The starting design is a helical minibinder of 66 residues that sits against a cyclophilin-like domain-containing protein from Microbacteriaceae, on a site built mostly from strands.

Target sequence: MTSRHTAIDIELPGMHLTGSVDHTPIASSLLALLPLTLQFTDFGAQEKIGRLPAALRISGAPRSSNAPAATIAYYQPAQSLVLYYEDVGTFPGIMPVGWLDEVTGLREITSDFTATIRRAT

Starting design: QDKRKITWAERPLTFALADRTGLSLNEALDVVRSGEGSPEVKAIFDEATTELFGSYENFLEAVRAQ

The predicted pose of the binder on its target:
Amino acid sequence: MTSRHTAIDIELPGMHLTGSVDHTPIASSLLALLPLTLQFTDFGAQEKIGRLPAALRISGAPRSSNAPAATIAYYQPAQSLVLYYEDVGTFPGIMPVGWLDEVTGLREITSDFTATIRRAT
Amino acid sequence: QDKRKITWAERPLTFALADRTGLSLNEALDVVRSGEGSPEVKAIFDEATTELFGSYENFLEAVRAQ
């Protein structure tokens, strides 16, 4: 990988996750909102989803994308940030913005949680 | 263990139903998959299904195609 991404930290109760966010226009609009504190809920035993305070810039982003496990994406219909921990295939409205380094801990969380997402130092 | 994947047709309908009813996403998914719910929820489900797919049969056909 080149230097075309930004490392992030995600802090939640009892757990710290790391990942990276791209520098595409949509991903850069997410970076501009950081740090963020979001409430996440589980959906379908495949993803953690949390509503963003503002829509991301979708100009030029693909309208459908694949979301393998560890994808961080914007789900445009719900104005939400999504942390995928299972492979979900290709769907309209999924717009990848980055990835998590691992997802094992997310798979084990059964309750809603609040997480703070920030650029790594 | 394998988990039942959410289909192309189920996802947008689930989000629409949750938004309109106040159900959680997983509760809305259960309604979408079962077709069962309170009369109020069922009315909203039918309305959303018609808006997105034109009919319940079209929705079922879309689910089967995935």
């Amino acid at each position: 990988m080149t230097s075309r991404h930004t490392a992030i930290d995600i802090e939640l109760p009892g757990m710290h996750l790391t990942g990276s966010v791209d520098h595409t226009p949509i991903a850069s609009s997410l970076l501009a909102l950081l740090p963020l504190t979001l409430q996440f809920t589980d959906f379908g035993a495949q993803e953690k989803i949390g509503r963003l305070p503002a829509a991301l810039r979708i100009s030029g982003a693909p309208r459908s994308s694949n979301a393998p496990a560890a994808t961080i994406a914007y789900y445009q219909p719900a104005q939400s940030l999504v942390l995928y921990y299972e492979d979900v295939g290709t769907f309209p409205g999924i717009m990848p913005v980055g990835w998590l380094d691992e997802v094992t801990g997310l798979r084990e969380i059964t309750s809603d949680f609040t997480a703070t997402i920030r650029r790594a130092t | 263990q394998d988990k039942r994947k959410i289909t192309w047709a189920e996802r947008p309908l689930t989000f629409a139903l949750a938004d309109r009813t106040g159900l959680s996403l997983n509760e809305a998914l259960d309604v979408v998959r079962s077709g069962e719910g309170s009369p109020e929820v069922k009315a909203i489900f039918d309305e959303a299904t018609t808006e997105l797919f034109g009919s319940y049969e079209n929705f079922l056909e879309a689910v089967r195609a995935q």

The binder's Ile6, Thr14, Phe15, Leu25, Asn26 and Leu29 gather around target Phe43, with Asn26 also hydrogen bonding to the neighbouring target backbone. From the binder's first helix, Trp8 rests on target Phe91 and Arg11 forms a salt bridge with target Glu47. All structures here are generated by a model, and all effects on binding are predicted from them rather than measured. Each round makes a replacement in the parent sequence, meaning the best design so far.

## Round 1: R11T

R11T, in the first helix, comes out behind in the prediction. Besides pairing with target Glu47, the arginine hydrogen bonds to target Tyr84 and lies against Tyr75 and Phe91. Threonine is probably too short to span that group, although the model gives it no reliable placement.

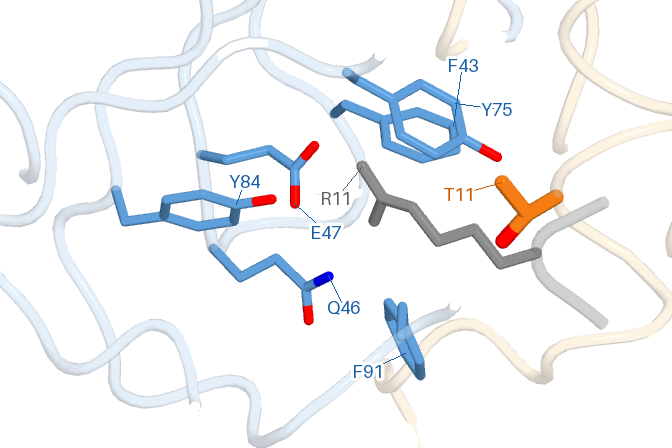
R11T, with the old side chain in gray, the new one in orange and target residues, including Glu47, Tyr75, Tyr84 and Phe91, in blue. The close-ups each come from a single predicted structure, whose polar contacts are dashed; the text follows the consensus of the predictions, so the two can differ.

## Round 2: N26R

With N26R in the second helix, the design falls behind in the prediction. Asparagine's short amide hydrogen bonds to the backbone of target Asp42 and Gly44, on either side of Phe43. Such bonds demand precise geometry, which a long arginine may not reproduce, but its modelled position is too uncertain to confirm this.

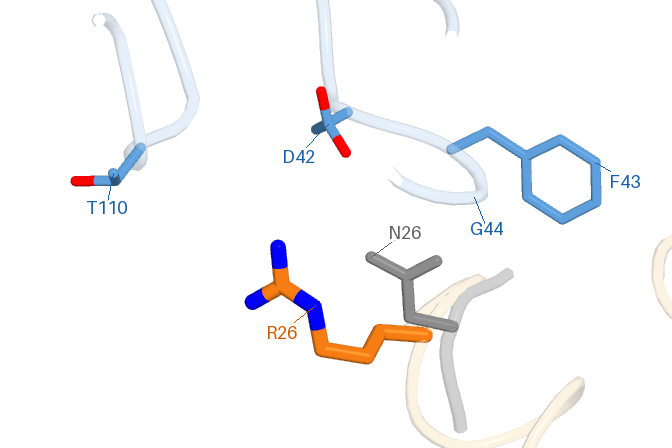
N26R beside target Asp42, Phe43 and Gly44.

## Round 3: R11Y

R11Y comes out ahead in the prediction and enters the parent sequence. Tyrosine trades the salt bridge with target Glu47 for a hydrogen bond, while keeping the bond to Tyr84 and the contacts with Tyr75 and Phe91. It also adds packing against target Phe43 and Glu47. A rigid ring with a polar tip seems to suit this largely aromatic patch better than a flexible, charged chain.

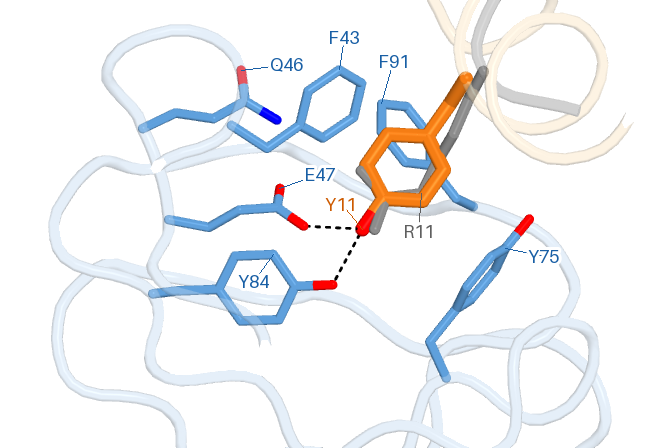
R11Y among target Phe43, Glu47, Tyr75, Tyr84 and Phe91.

## Round 4: T7M

The prediction puts T7M, in the loop before the first helix, behind the parent sequence. Threonine only grazes target Phe91, and the methionine cannot be placed with confidence, so the contacts do not explain the loss.

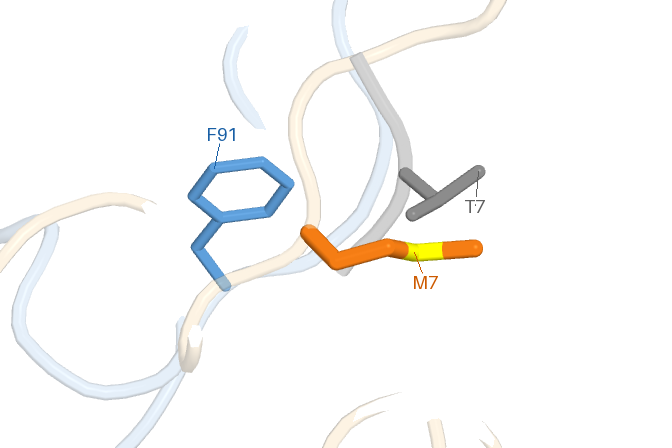
T7M near target Phe91.

## Round 5: Y11F

Y11F comes out far behind in the prediction. Phenylalanine keeps the ring and lacks only the hydroxyl, through which tyrosine bonds to target Glu47 and Tyr84. The new arrangement is uncertain, but so large a loss from so small a change suggests that those hydrogen bonds are central to tyrosine's advantage.

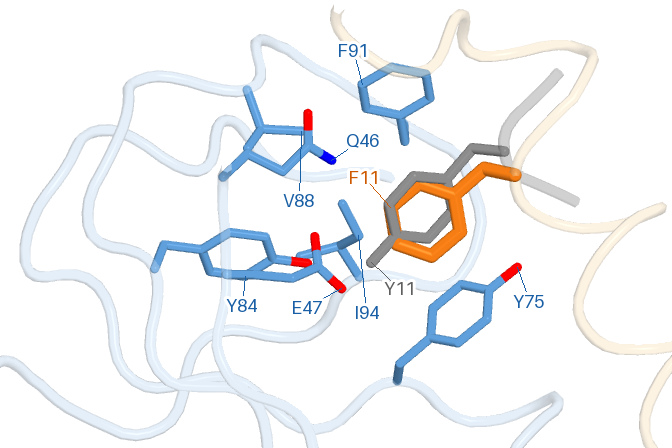
Y11F with target Glu47, Tyr75, Tyr84 and Phe91 around it.

## Round 6: N26R

N26R, now made in the parent sequence carrying Tyr11, again lands behind in the prediction. The arginine finds no lasting partner, so the bonds to the target backbone and the contact with target Phe43 disappear. Binder Leu29 also loses its hold on Phe43, an example of how one replacement can disturb a neighbour a helical turn away.

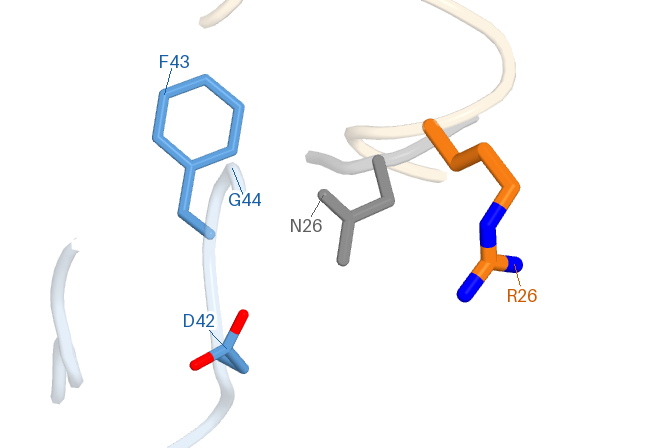
N26R and the target stretch of Asp42, Phe43 and Gly44.

## Round 7: F15D

F15D, in the first helix, leaves the design far behind in the prediction. The phenylalanine covers a hydrophobic surface made by target Phe43, Ile49, Tyr75 and Ala78. No dependable geometry emerges for aspartate, but it likely gives up that packing and brings a charge where shedding water is costly.

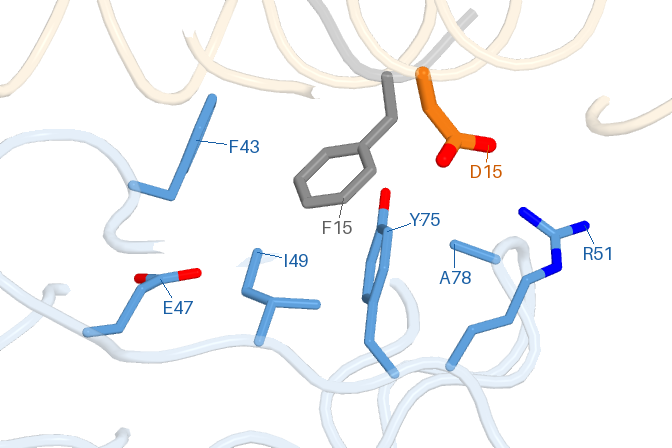
F15D facing target residues that include Phe43, Ile49, Tyr75 and Ala78.

## Round 8: T7V

T7V trails the parent sequence in the prediction. Valine has nearly the shape of threonine, with a methyl in place of the hydroxyl. Its placement is unresolved, and threonine's faint contact with target Phe91 explains little. Since methionine also loses, this loop may prefer a polar side chain.

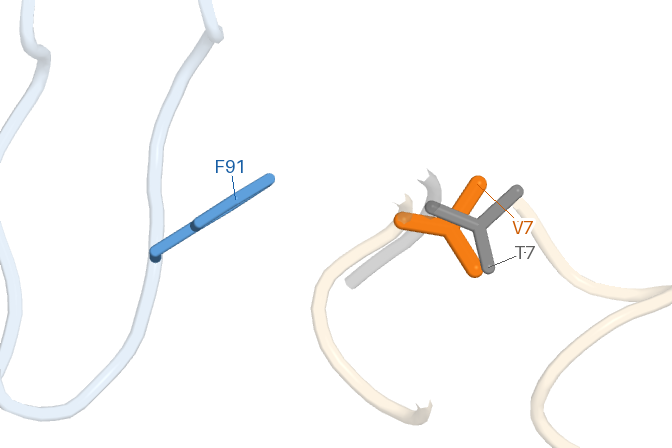
T7V alongside target Phe91.

## Round 9: P12S

P12S, in the first helix, comes out far ahead in the prediction and joins Tyr11 in the parent sequence. Serine, like proline, merely brushes target Tyr75. Elsewhere, binder Trp8 gains contact with target Pro92, while binder Ile6 loses contact with target Gln46. Proline restricts the backbone and lacks an amide hydrogen, so removing it may let the helix settle more favorably. The contacts alone do not account for a gain this large.

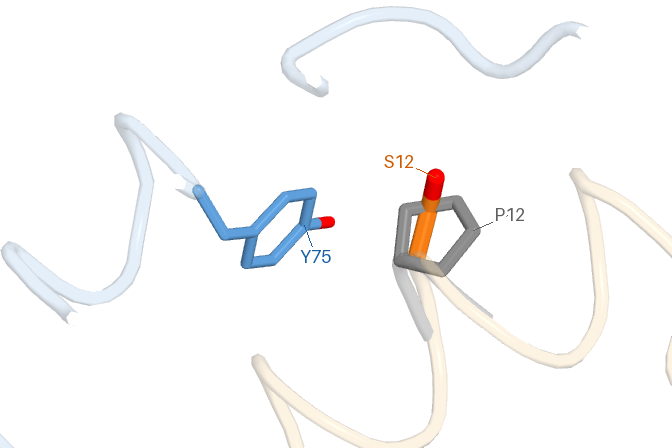
P12S next to target Tyr75.

## Round 10: I44A

I44A, in the binder's third helix, comes out about level in the prediction and is not kept. Neither isoleucine nor alanine makes sustained contact with the target, which probably explains why trimming this side chain matters so little.

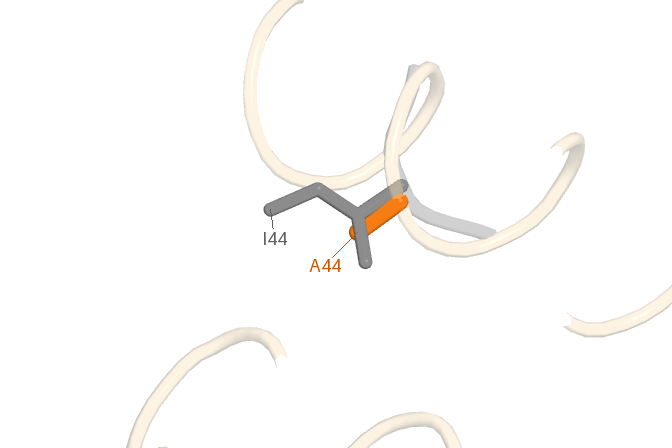
I44A, with no target residue close enough to be drawn.

## Round 11: Y11R

Restoring arginine with Y11R puts the design far behind in the prediction. The salt bridge to target Glu47 returns, and arginine both touches and hydrogen bonds to target Tyr75. However, the bond to target Tyr84 is gone, as is the packing against Phe43 and Phe91. Pairing charges apparently cannot make up for tyrosine's broader fit.

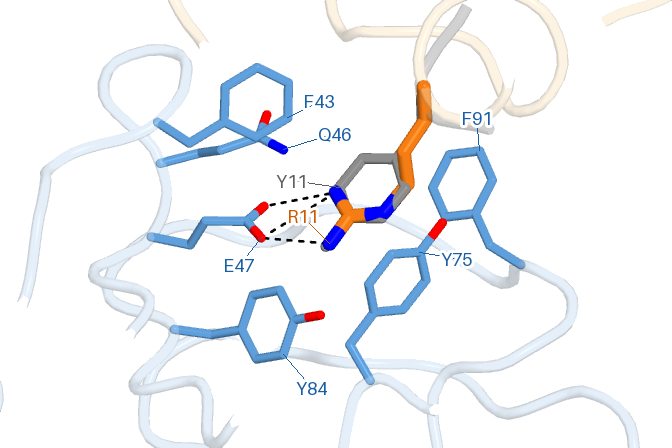
Y11R amid target Phe43, Glu47, Tyr75, Tyr84 and Phe91.

## Round 12: N26A

N26A comes out behind in the prediction. Alanine's methyl cannot hydrogen bond to the backbone of target Asp42 or Gly44, and it does not stay in touch with Phe43. Because a small side chain loses here as a large one does, the missing amide is a likelier common cause than crowding.

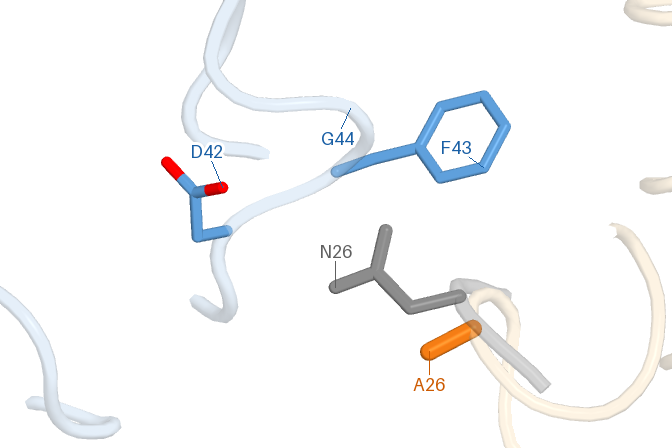
N26A opposite target Asp42, Phe43 and Gly44.

## Round 13: A43E

The prediction has A43E roughly even with the parent sequence, which stays unchanged. Binder position 43 lies in the third helix, and neither alanine nor glutamate engages the target consistently. The added charge presumably has little to attract or repel across the interface.

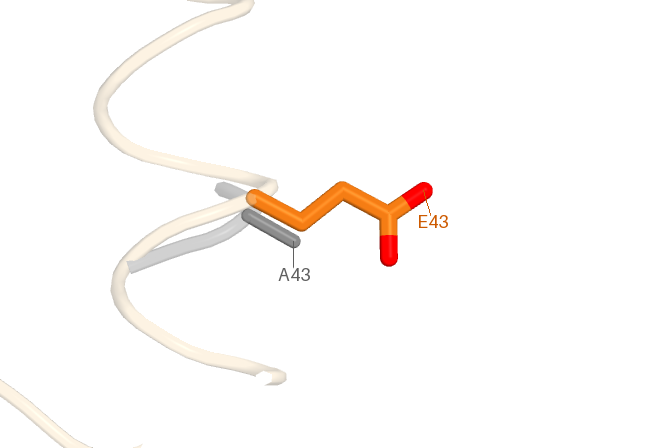
A43E on the binder, with no target residue near enough to show.

## Round 14: W8F

W8F, in the first helix, ends up behind in the prediction. Phenylalanine meets the same target residues as tryptophan, Phe91 and Pro92, so no lost partner explains the result. Its smaller ring may simply cover less of their surface.

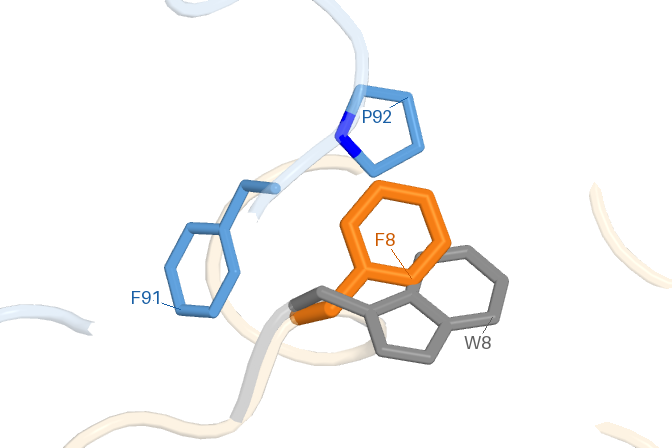
W8F against target Phe91 and Pro92.

## Round 15: Y11V

With Y11V, the design comes out far behind in the prediction. Valine retains only the contact with target Phe91, losing the hydrogen bonds to Glu47 and Tyr84 and the rest of tyrosine's packing. Together with threonine, phenylalanine and arginine, it suggests that this position needs reach, a ring and a polar tip all at once.

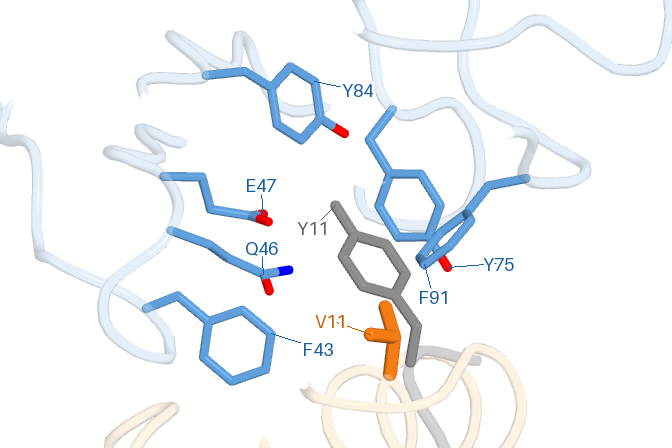
Y11V shown with target Phe43, Glu47, Tyr75, Tyr84 and Phe91.

## Round 16: W8L

W8L drops far behind the parent sequence in the prediction. Leucine still touches target Phe91 but no longer reaches Pro92. The order of tryptophan, then phenylalanine, then leucine fits a preference for a broad aromatic face, which generally packs well against both phenylalanine and proline rings.

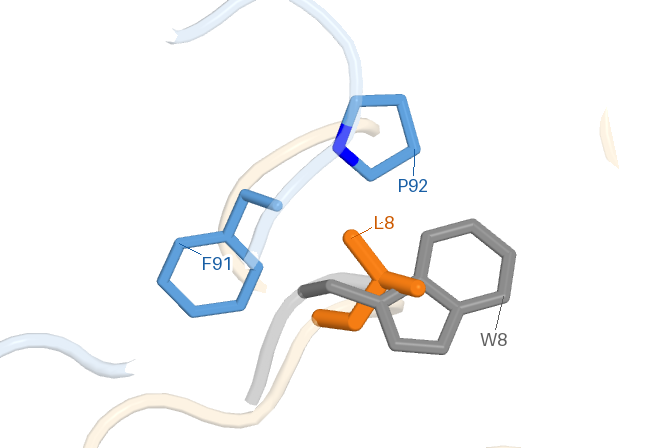
W8L beside target Phe91 and Pro92.

## Round 17: N26L

The prediction places N26L far behind. Leucine resembles asparagine in shape, but its side chain cannot hydrogen bond to the backbone of target Asp42 and Gly44, and it keeps no stable contact even with Phe43. This again points to the amide, although the contacts do not say why leucine fares worse than alanine.

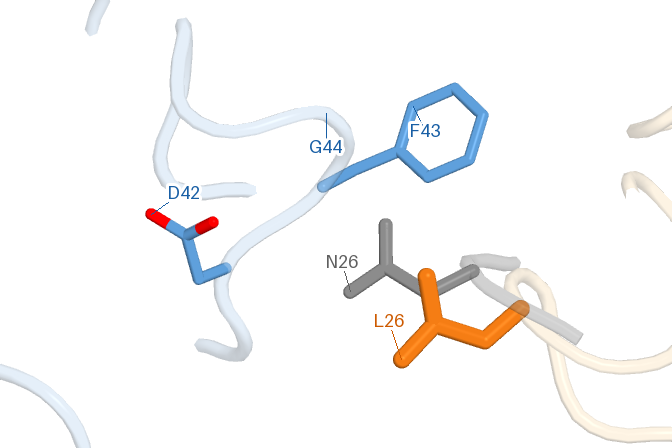
N26L near target Asp42, Phe43 and Gly44.

## The resulting design

The best design is R11Y+P12S, which comes out far ahead of the start in the prediction and has a confidently modelled interface.

Final sequence: QDKRKITWAEYSLTFALADRTGLSLNEALDVVRSGEGSPEVKAIFDEATTELFGSYENFLEAVRAQ

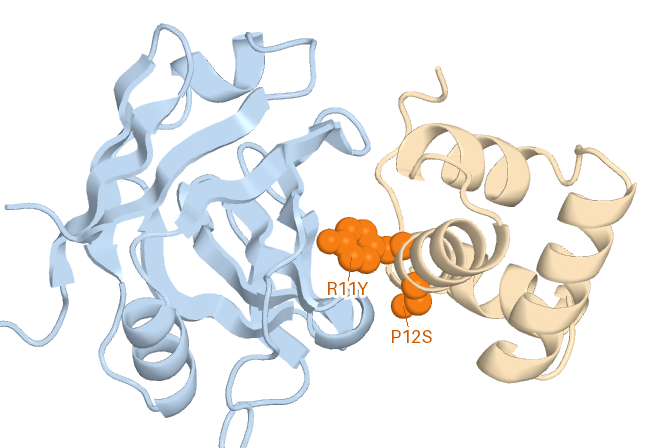
The whole final complex, with the target in pale blue, the binder in pale orange and the side chains changed by R11Y+P12S as orange spheres.

## What this target wants from a binder

The predictions favor a binder that surrounds target Phe43 with largely hydrophobic side chains, here Ile6, Thr14, Phe15, Leu25 and Leu29. Of these, only Phe15 is tested, and replacing its ring with aspartate is very costly. At binder position 8 they favor tryptophan, lying across target Phe91 and Pro92, over smaller hydrophobic residues.

They also favor well-placed polar groups within that packing. Binder position 11 does best with tyrosine, whose ring meets the target's aromatic residues while its hydroxyl bonds to target Glu47 and Tyr84. Short side chains, a bare ring and arginine are all disfavored there. Binder position 26 does best with asparagine, bonded to the target backbone, rather than arginine, alanine or leucine.

At the edge of the interface, the predictions strongly prefer serine to proline at binder position 12 and argue against swapping Thr7 for methionine or valine, so residues that scarcely meet the target still deserve attention. The replacements tried at positions 43 and 44 of the binder's third helix leave predicted binding about where it is.